Designing a minibinder against a Knr4/Smi1-like protein

The target was a Knr4/Smi1-like domain-containing protein from Lachnospiraceae.

Target sequence: MSIIENINERLSFDMETIGCGGEKEIEQVLSKSPIQLPDDYIELLKSIVGPQNVGVEFLVKNDGSSICIWSAKMALTQYEDYHRMYTEDFFISNELVEFIESVWFFGNDLGDLVYFYGKGKDGLGLYRVEDGSLGGEEADKIADTFTDFLVNGVGIDTAITL

Starting binder sequence: SAAELLARRFADTAEDIEFDDSDPDAQWVELVYPNFTVRVEAFPNRPEPNRIRILPRADGEERIIDRTGDPDSSEAIFSESTYLFVRRLVKRLQ

In silico complex, binder last:
């Protein structure tokens, strides 16, 4: 069963934001990611295109917070933008370059938290970090897998609590 | 317009916002902050690259970030990804 068909009961989303496509973009995600991406994430990307090719917004019931999982196209755009912001001569931050080049950003809370897949202080997994304070030590682990996060509801509170 | 929508997303943080979508081939958004202005410029159907300009209020060099990507549409430059990039930019500049 796919993640999108088995979303945790705490989450809701608009089915009209779900689509198919983006095979070219998914191939580029696999090519550009500095870390091996989990199969459940890749399967999720196949089912999310979203309005204006941004992604899918999951609303957390009785909380008013959001978890946005980017489409493959948006994740690629964010990959390029993070690298431009932090690795170009204009904005060089050597202390952050190793971090930016080691993880894959996959979404945000539509606020100040950005989500990445990679190795943080608690091992390989999904993490949240404040967009203004990037770093592996600053990041809190959400879950081990996208299935744990979005189907089993592991780390939902961590993903939305600033 | 996409320009107006982008500008208004910064209304709560910027000292002032302005935009001009009157020329469909040369549109812009301008975000005024205490020590700098950020200006997002789109040139659909022109050879000029879309760009983000950082204009220091006092002494300092103007900085230009090339946003070449989909130059045929003002919607592409005034998109969600541009919003996120500019938001990060402003946070780093303050």
């Amino acid at each position: 069963m796919s993640i999108i068909e088995n979303i945790n009961e705490r989450l809701s989303f608009d089915m009209e934001t779900i689509g198919c496509g983006g095979e070219k973009e998914i191939e580029q995600v696999l090519s550009k990611s500095p870390i091996q991406l989990p199969d459940d994430y890749i399967e999720l990307l196949k089912s999310i295109v979203g309005p204006q090719n941004v992604g899918v917004e999951f609303l957390v019931k009785n909380d008013g917070s959001s978890i946005c999982i980017w489409s493959a196209k948006m994740a690629l755009t964010q990959y390029e933008d993070y690298h431009r912001m932090y690795t170009e001569d204009f904005f060089i931050s050597n202390e952050l370059v190793e971090f930016i080049e080691s993880v894959w950003f996959f979404g945000n809370d539509l606020g100040d938290l950005v989500y990445f897949y990679g190795k943080g202080k608690d091992g390989l997994g999904l993490y949240r970090v404040e967009d203004g304070s990037l770093g592996g030590e600053e990041a809190d682990k959400i879950a081990d897998t996208f299935t744990d996060f979005l189907v089993n509801g592991v780390g939902i509170d961590t993903a939305i609590t600033l | 317009s996409a320009a107006e929508l982008l500008a208004r997303r910064f209304a709560d943080t910027a000292e002032d916002i302005e935009f001009d979508d009157s020329d469909p081939d040369a549109q812009w958004v301008e975000l005024v902050y205490p020590n700098f202005t950020v200006r997002v410029e789109a040139f659909p159907n022109r050879p000029e690259p879309n760009r983000i300009r950082i204009l220091p209020r006092a002494d300092g060099e103007e900085r230009i970030i090339d946003r070449t990507g989909d130059p045929d549409s003002s919607e592409a430059i005034f998109s969600e990804s541009t919003y996120l990039f500019v938001r990060r930019l402003v946070k780093r500049l303050q």

Every structure and binding effect described here was predicted by computer, not measured.

The first variant changed the binder's Ile77, a helix residue with no steady target contact, to Glu. It was a better predicted binder and became the baseline. Glu77 lay against the target's Asn53 and Lys73 and formed a salt bridge with the lysine, as did the binder's Asp70. An acid probably suited this positively charged spot better than a hydrocarbon.

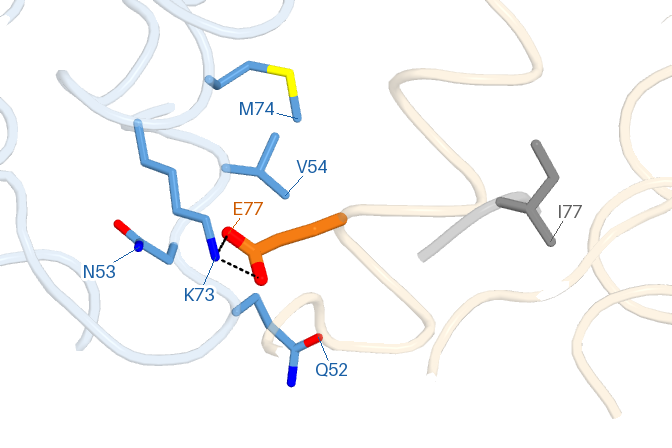
Ile77 to Glu near the target's Asn53 and Lys73, with the old side chain gray (overlaid on the new pose), the new one orange and target residues blue. The close-ups each come from a single predicted structure, whose polar contacts are dashed; the text counts only contacts that most of the models share.

Next came four binder swaps: Arg67 to Ala, Ser74 to Lys, Ala76 to Arg and Glu77 to Arg. Arg67 had paired with the target's Asp81, Ser74 and Ala76 had bordered its Gln52, and Glu77 had paired with its Lys73. The variant was far inferior by the score and was dropped. No reliable pose emerged, but losing salt bridges while crowding positive charge near the target's lysine was a plausible cause.

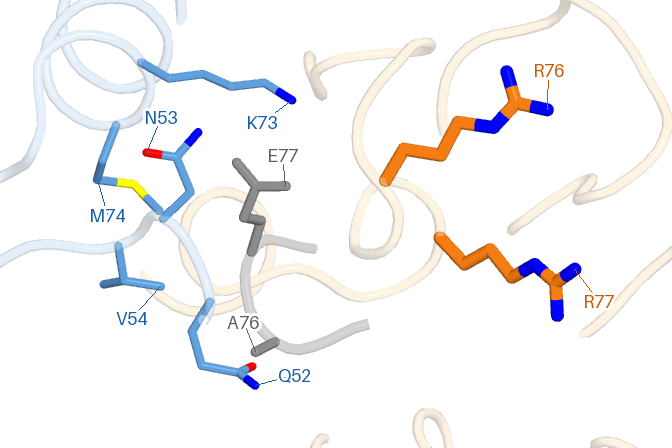
Glu77 to Arg and Ala76 to Arg, overlaid on the baseline pose near the target's Gln52 and Lys73.

The binder then received Pro56 to Ile, Gly69 to Arg, Phe85 to Tyr and Arg92 to Leu. The first two positions had lacked steady contacts; Phe85 had rested on the target's Asp81 and Met85, and Arg92 on its Tyr86 and Phe91. This variant was superior by the score, and all four swaps joined the baseline. Leu92 settled among the target's Met85, Phe90 and Ile92, and Tyr85 added a hydrogen bond to its Asp89. Ile56 only grazed the target, Arg69 stayed free, and Glu77 lost its salt bridge. Matching leucine to a hydrophobic patch may have helped, though no swap was isolated.

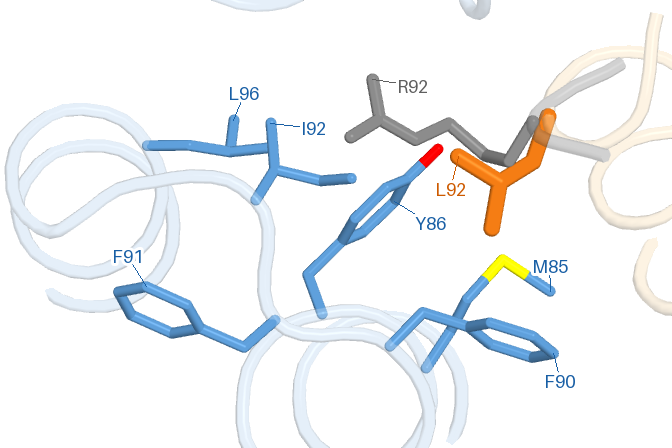
Arg92 to Leu beside the target's Met85, Phe90 and Ile92.

The binder's Tyr85, which touched the target's Asp81, Met85 and Asp89, was changed alone to Leu. The result was a poorer predicted binder, so Tyr stayed. Leucine retained only the Asp81 contact, suggesting that it was too small to cover this stretch of the target's helix.

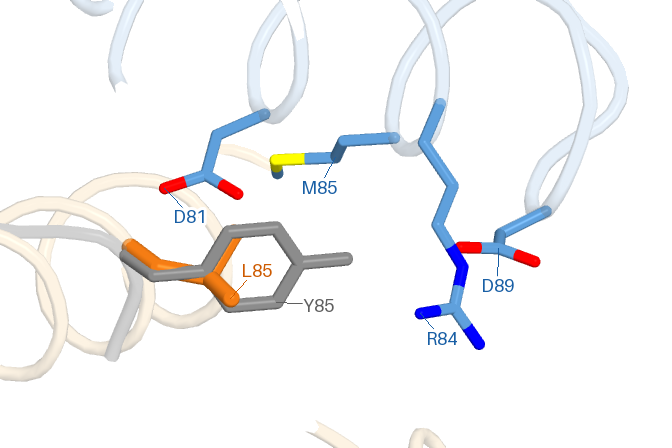
Tyr85 to Leu near the target's Asp81, Met85 and Asp89.

Another variant combined Tyr85 to Phe with Ser73 to Ala and Ala76 to Leu. The binder's Ser73 had brushed the target's Lys73, and Ala76 had met its Gln52. The score was about level, and the baseline stood. Leu76 additionally reached the target's Val54, while Phe85 kept its Asp81 and Met85 contacts without the hydrogen bond. Together with the leucine result, this suggested that the ring mattered more than the hydroxyl.

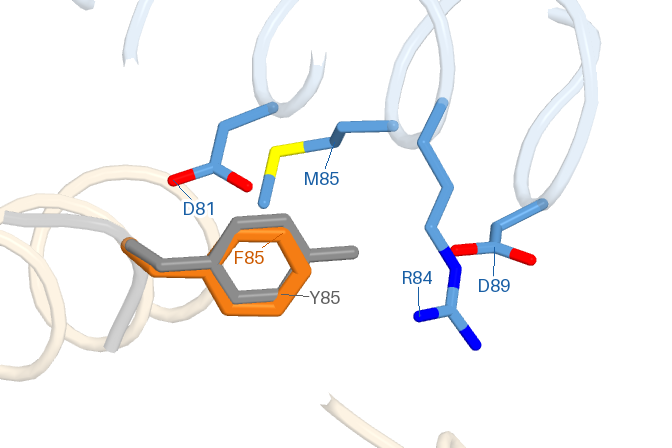
Tyr85 to Phe near the target's Asp81, Met85 and Asp89.

In a binder loop, Asp70, salt-bridged to the target's Lys73, was swapped to Trp. This was inferior by the score and was not kept. The indole lay on the target's Thr77 instead, and the binder's Asp72 and Ser74 lost their bonds to the target's Lys24 and Gln52. The bulky ring may have unsettled the loop's polar contacts.

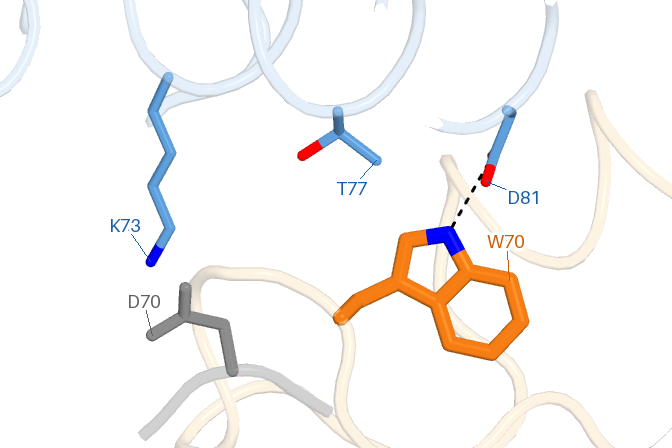
Asp70 to Trp near the target's Lys73 and Thr77.

Arg67 to Ser, Arg88 to Phe and Lys91 to Arg were tried together. The binder's Arg67 and Lys91 had paired with the target's Asp81 and Asp112, respectively. Arg88 had hydrogen-bonded to the target's Gln78 and Tyr82 and paired with its Asp131. The variant was a much poorer predicted binder and was discarded. Ser67 hydrogen-bonded to the target's Asp81 and Arg84, and Arg91 reached both Asp112 and Asp131. Phe88 lay against the target's Tyr82, Met85 and Leu134 but could not replace arginine's polar bonds, the likeliest source of the loss.

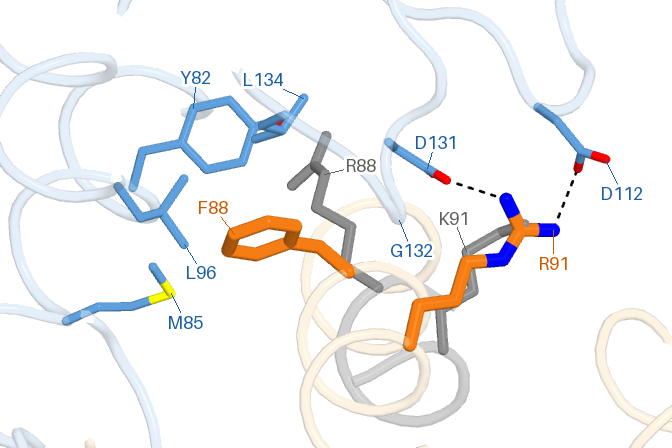
Arg88 to Phe and Lys91 to Arg near the target's Tyr82, Asp112 and Asp131.

The binder's Glu80, resting on the target's Val54 and Met74, was changed to Gln. Predicted binding hardly moved, and Glu was retained. Gln80 still touched Met74, so the charge appeared dispensable.

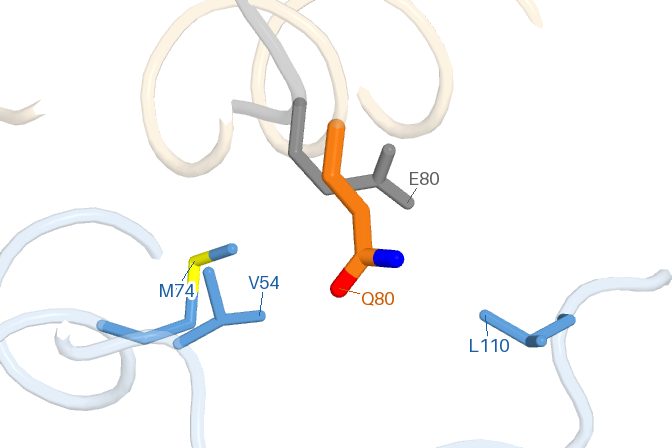
Glu80 to Gln near the target's Val54 and Met74.

The next binder swaps were Ser1 to Gly, Arg67 to Tyr and Ser73 to Thr. Ser1 had made no steady contact, Arg67 had paired with the target's Asp81, and Ser73 had skimmed its Lys73. The combination was a better predicted binder and became the baseline. Tyr67 lay against the target's Arg84, while the binder's Arg69 took over the Asp81 salt bridge. Thr73 hydrogen-bonded to the target's Lys73, which now paired with the binder's Glu77 in place of Asp70. Gly1 remained free. Gaining ring contact while preserving a partner for the target's acid may have explained the improvement.

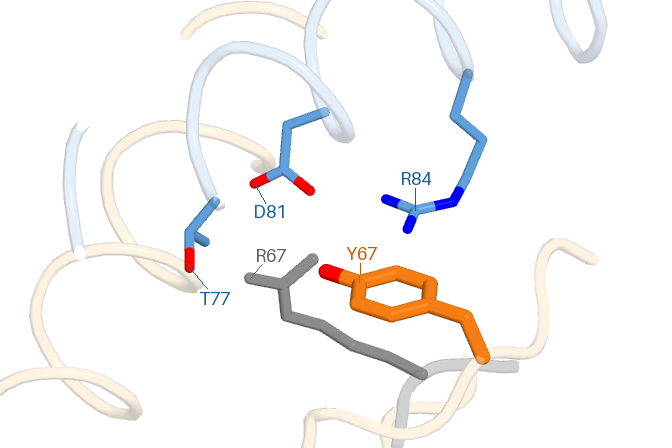
Arg67 to Tyr near the target's Asp81 and Arg84.

Val29 to Ile and Arg53 to Ala, at binder strand positions without steady contacts, accompanied Arg87 to Lys. Arg87 had bonded to the target's Gly111 backbone and Asp131. The score was essentially unchanged, as was the baseline. Lys87 kept the backbone bond and paired with the target's Asp112 instead, apparently an even trade.

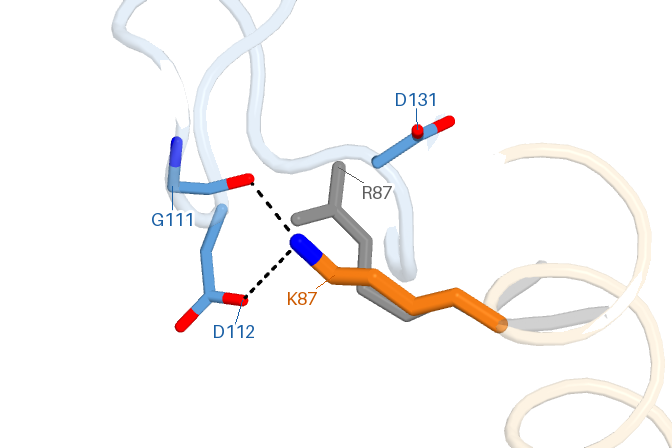
Arg87 to Lys near the target's Gly111, Asp112 and Asp131.

Arg87 to Lys was also combined with Ala42 to Leu and Phe78 to Tyr, at two other binder positions lacking steady contacts. This variant roughly tied with the baseline and was set aside. Lys87 held the target's Gly111 backbone without a salt bridge, and the other new residues stayed out of contact.

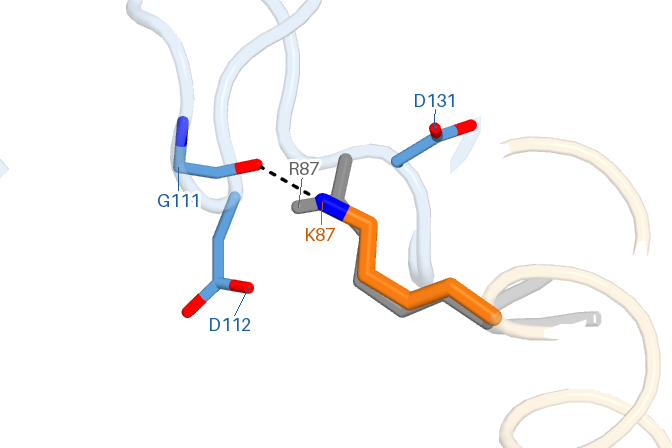
Arg87 to Lys with the target's Gly111, Asp112 and Asp131.

Arg87 to Lys was then tested alone. It was neither a better nor a poorer predicted binder, and Arg remained. The bond to the target's Gly111 persisted, implying that this position's salt bridge to Asp131 added little.

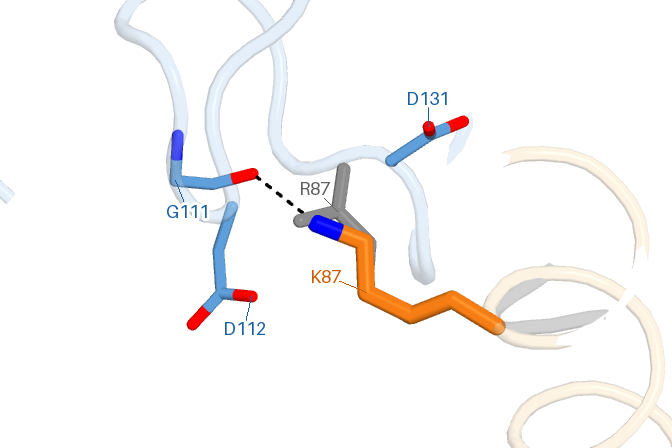
Arg87 to Lys beside the target's Gly111 and Asp131.

A further variant carried Leu6 to Ile, Glu77 to Ile, Tyr85 to Phe and Leu92 to Arg. The binder's Leu6 had no steady contact. Glu77 had touched the target's Lys73 and Met74, Tyr85 its Asp81, Arg84 and Met85, and Leu92 its hydrophobic patch. Far inferior by the score, the variant was abandoned. Phe85 preserved its contacts, but Ile77 had none, and Arg92 touched only the target's Met85 and Phe91. The reversions at 77 and 92 were therefore the likelier causes.

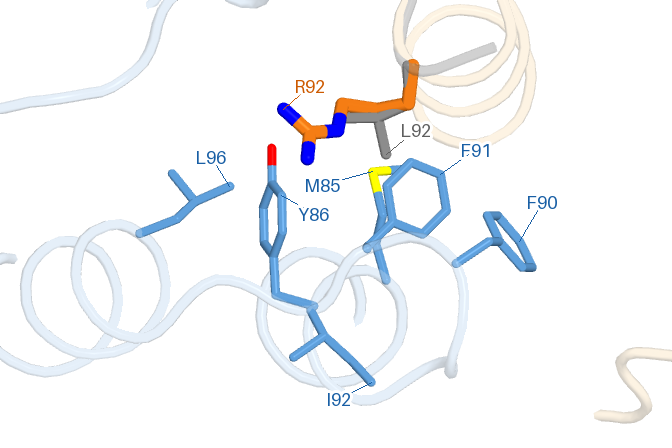
Leu92 to Arg near the target's Met85, Phe90, Phe91 and Ile92.

Arg69 to Glu, Arg88 to Tyr and Leu92 to Met followed. These binder residues had engaged, respectively, the target's Asp81, its Gln78, Tyr82 and Asp131, and its hydrophobic patch. The outcome was a much poorer predicted binder, and the baseline held. Its placement was too uncertain to read contacts, but removing both arginines presumably deprived the target's acids of partners.

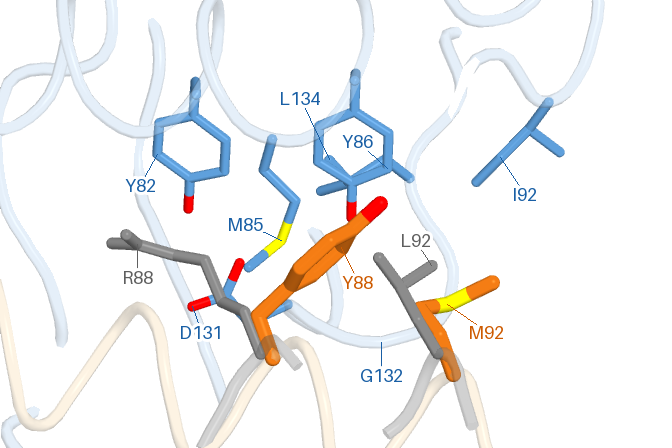
Arg88 to Tyr and Leu92 to Met, overlaid on the baseline pose near the target's Tyr82, Met85 and Asp131.

The binder next took Arg63 to Val, Glu77 to Leu and Leu84 to Phe. Arg63 had hydrogen-bonded to the target's Asp89 backbone and touched its Phe90, Glu77 had paired with its Lys73, and Leu84 had only grazed its Trp70, Gln78 and Asn108. The variant was inferior by the score and was left behind. Phe84 nestled against the target's Met74, Gln78, Asn108 and Leu110, but Val63 and Leu77 lost contact. The added packing apparently did not repay the lost polar bonds.

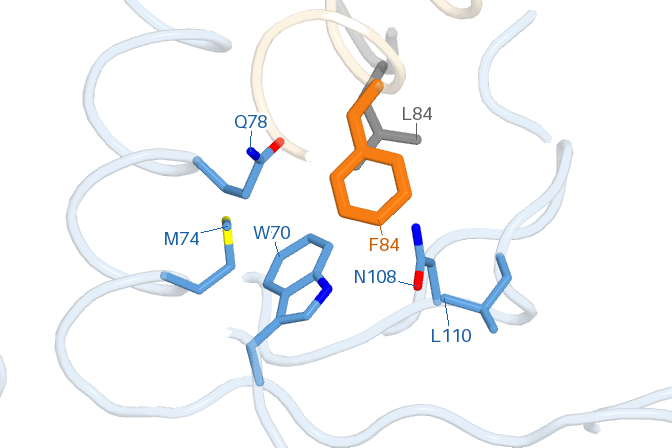
Leu84 to Phe among the target's Met74, Gln78, Asn108 and Leu110.

Tyr67 to Glu, Arg69 to Glu and Arg88 to Ser altered binder residues that had met the target's Arg84, Asp81 and Asp131, respectively. This was a far poorer predicted binder, with no dependable pose, and was rejected. The new acids may have repelled the target's Asp81, and serine was probably too short to reproduce the bonds of Arg88.

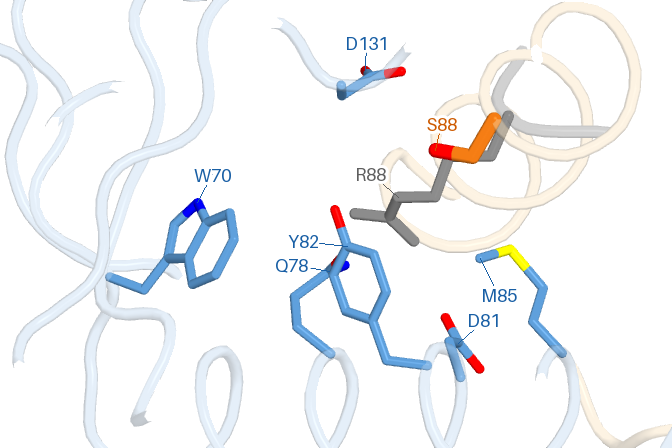
Arg88 to Ser near the target's Gln78, Tyr82 and Asp131.

Asp70 to Tyr, Asp72 to Glu and Leu89 to Asp were made together. The binder's Asp70 had brushed the target's Lys73, Asp72 had paired with that lysine, and Leu89 had rested on the target's Phe90. The variant was greatly inferior by the score and was not adopted. Without a trustworthy pose the cause remained open, though burying an acid against phenylalanine would be costly.

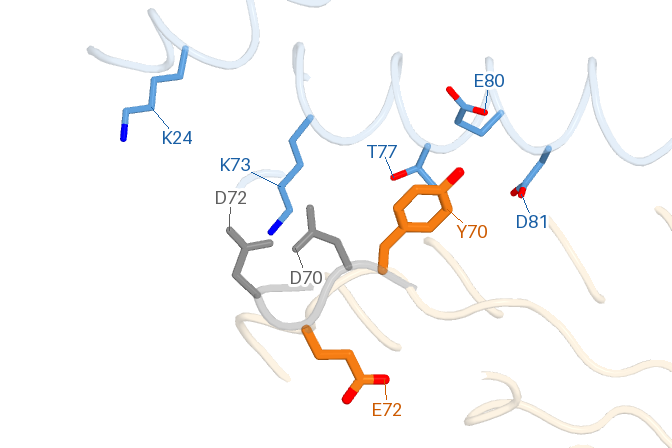
Asp70 to Tyr and Asp72 to Glu near the target's Lys24 and Lys73.

The best design overall carried Gly1, Ile56, Tyr67, Arg69, Thr73, Glu77, Tyr85 and Leu92. It was a far better predicted binder than the start, with a confidently modelled interface.

Final binder sequence: GAAELLARRFADTAEDIEFDDSDPDAQWVELVYPNFTVRVEAFPNRPEPNRIRILIRADGEERIIDYTRDPDTSEAEFSESTYLYVRRLVKLLQ

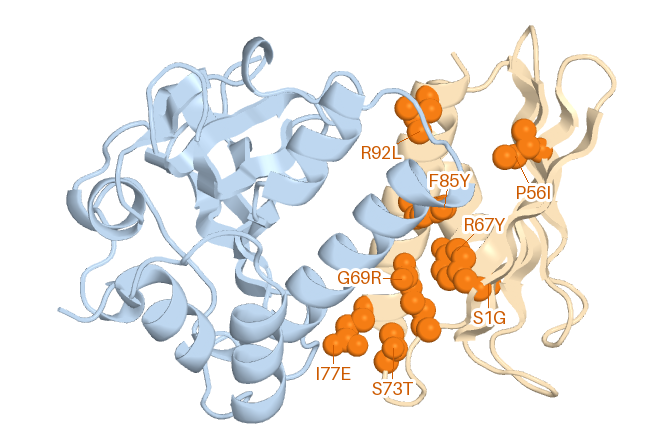
The final complex, with the target pale blue, the binder pale orange and side chains that differ from the start as orange spheres.

Against this target, the predictions favored an acid at binder position 77 and polar loop residues facing the target's Lys73, and an aromatic ring at binder position 85 over the target's Met85. With less certainty, because the swaps came in groups, they favored leucines at binder positions 89 and 92 against the patch around the target's Phe90, Tyr67 against its Arg84, Arg69 opposite its Asp81, Arg63 at its Asp89 backbone, and Arg88 linking its Gln78, Tyr82 and Asp131. The binder tolerated Gln at 80 and Lys at 87. The predictions argued against large rings at binder position 70, leucine at 85, replacing Arg88, putting charges on the target's hydrophobic patch, and facing its Lys73 or Asp81 with like charge.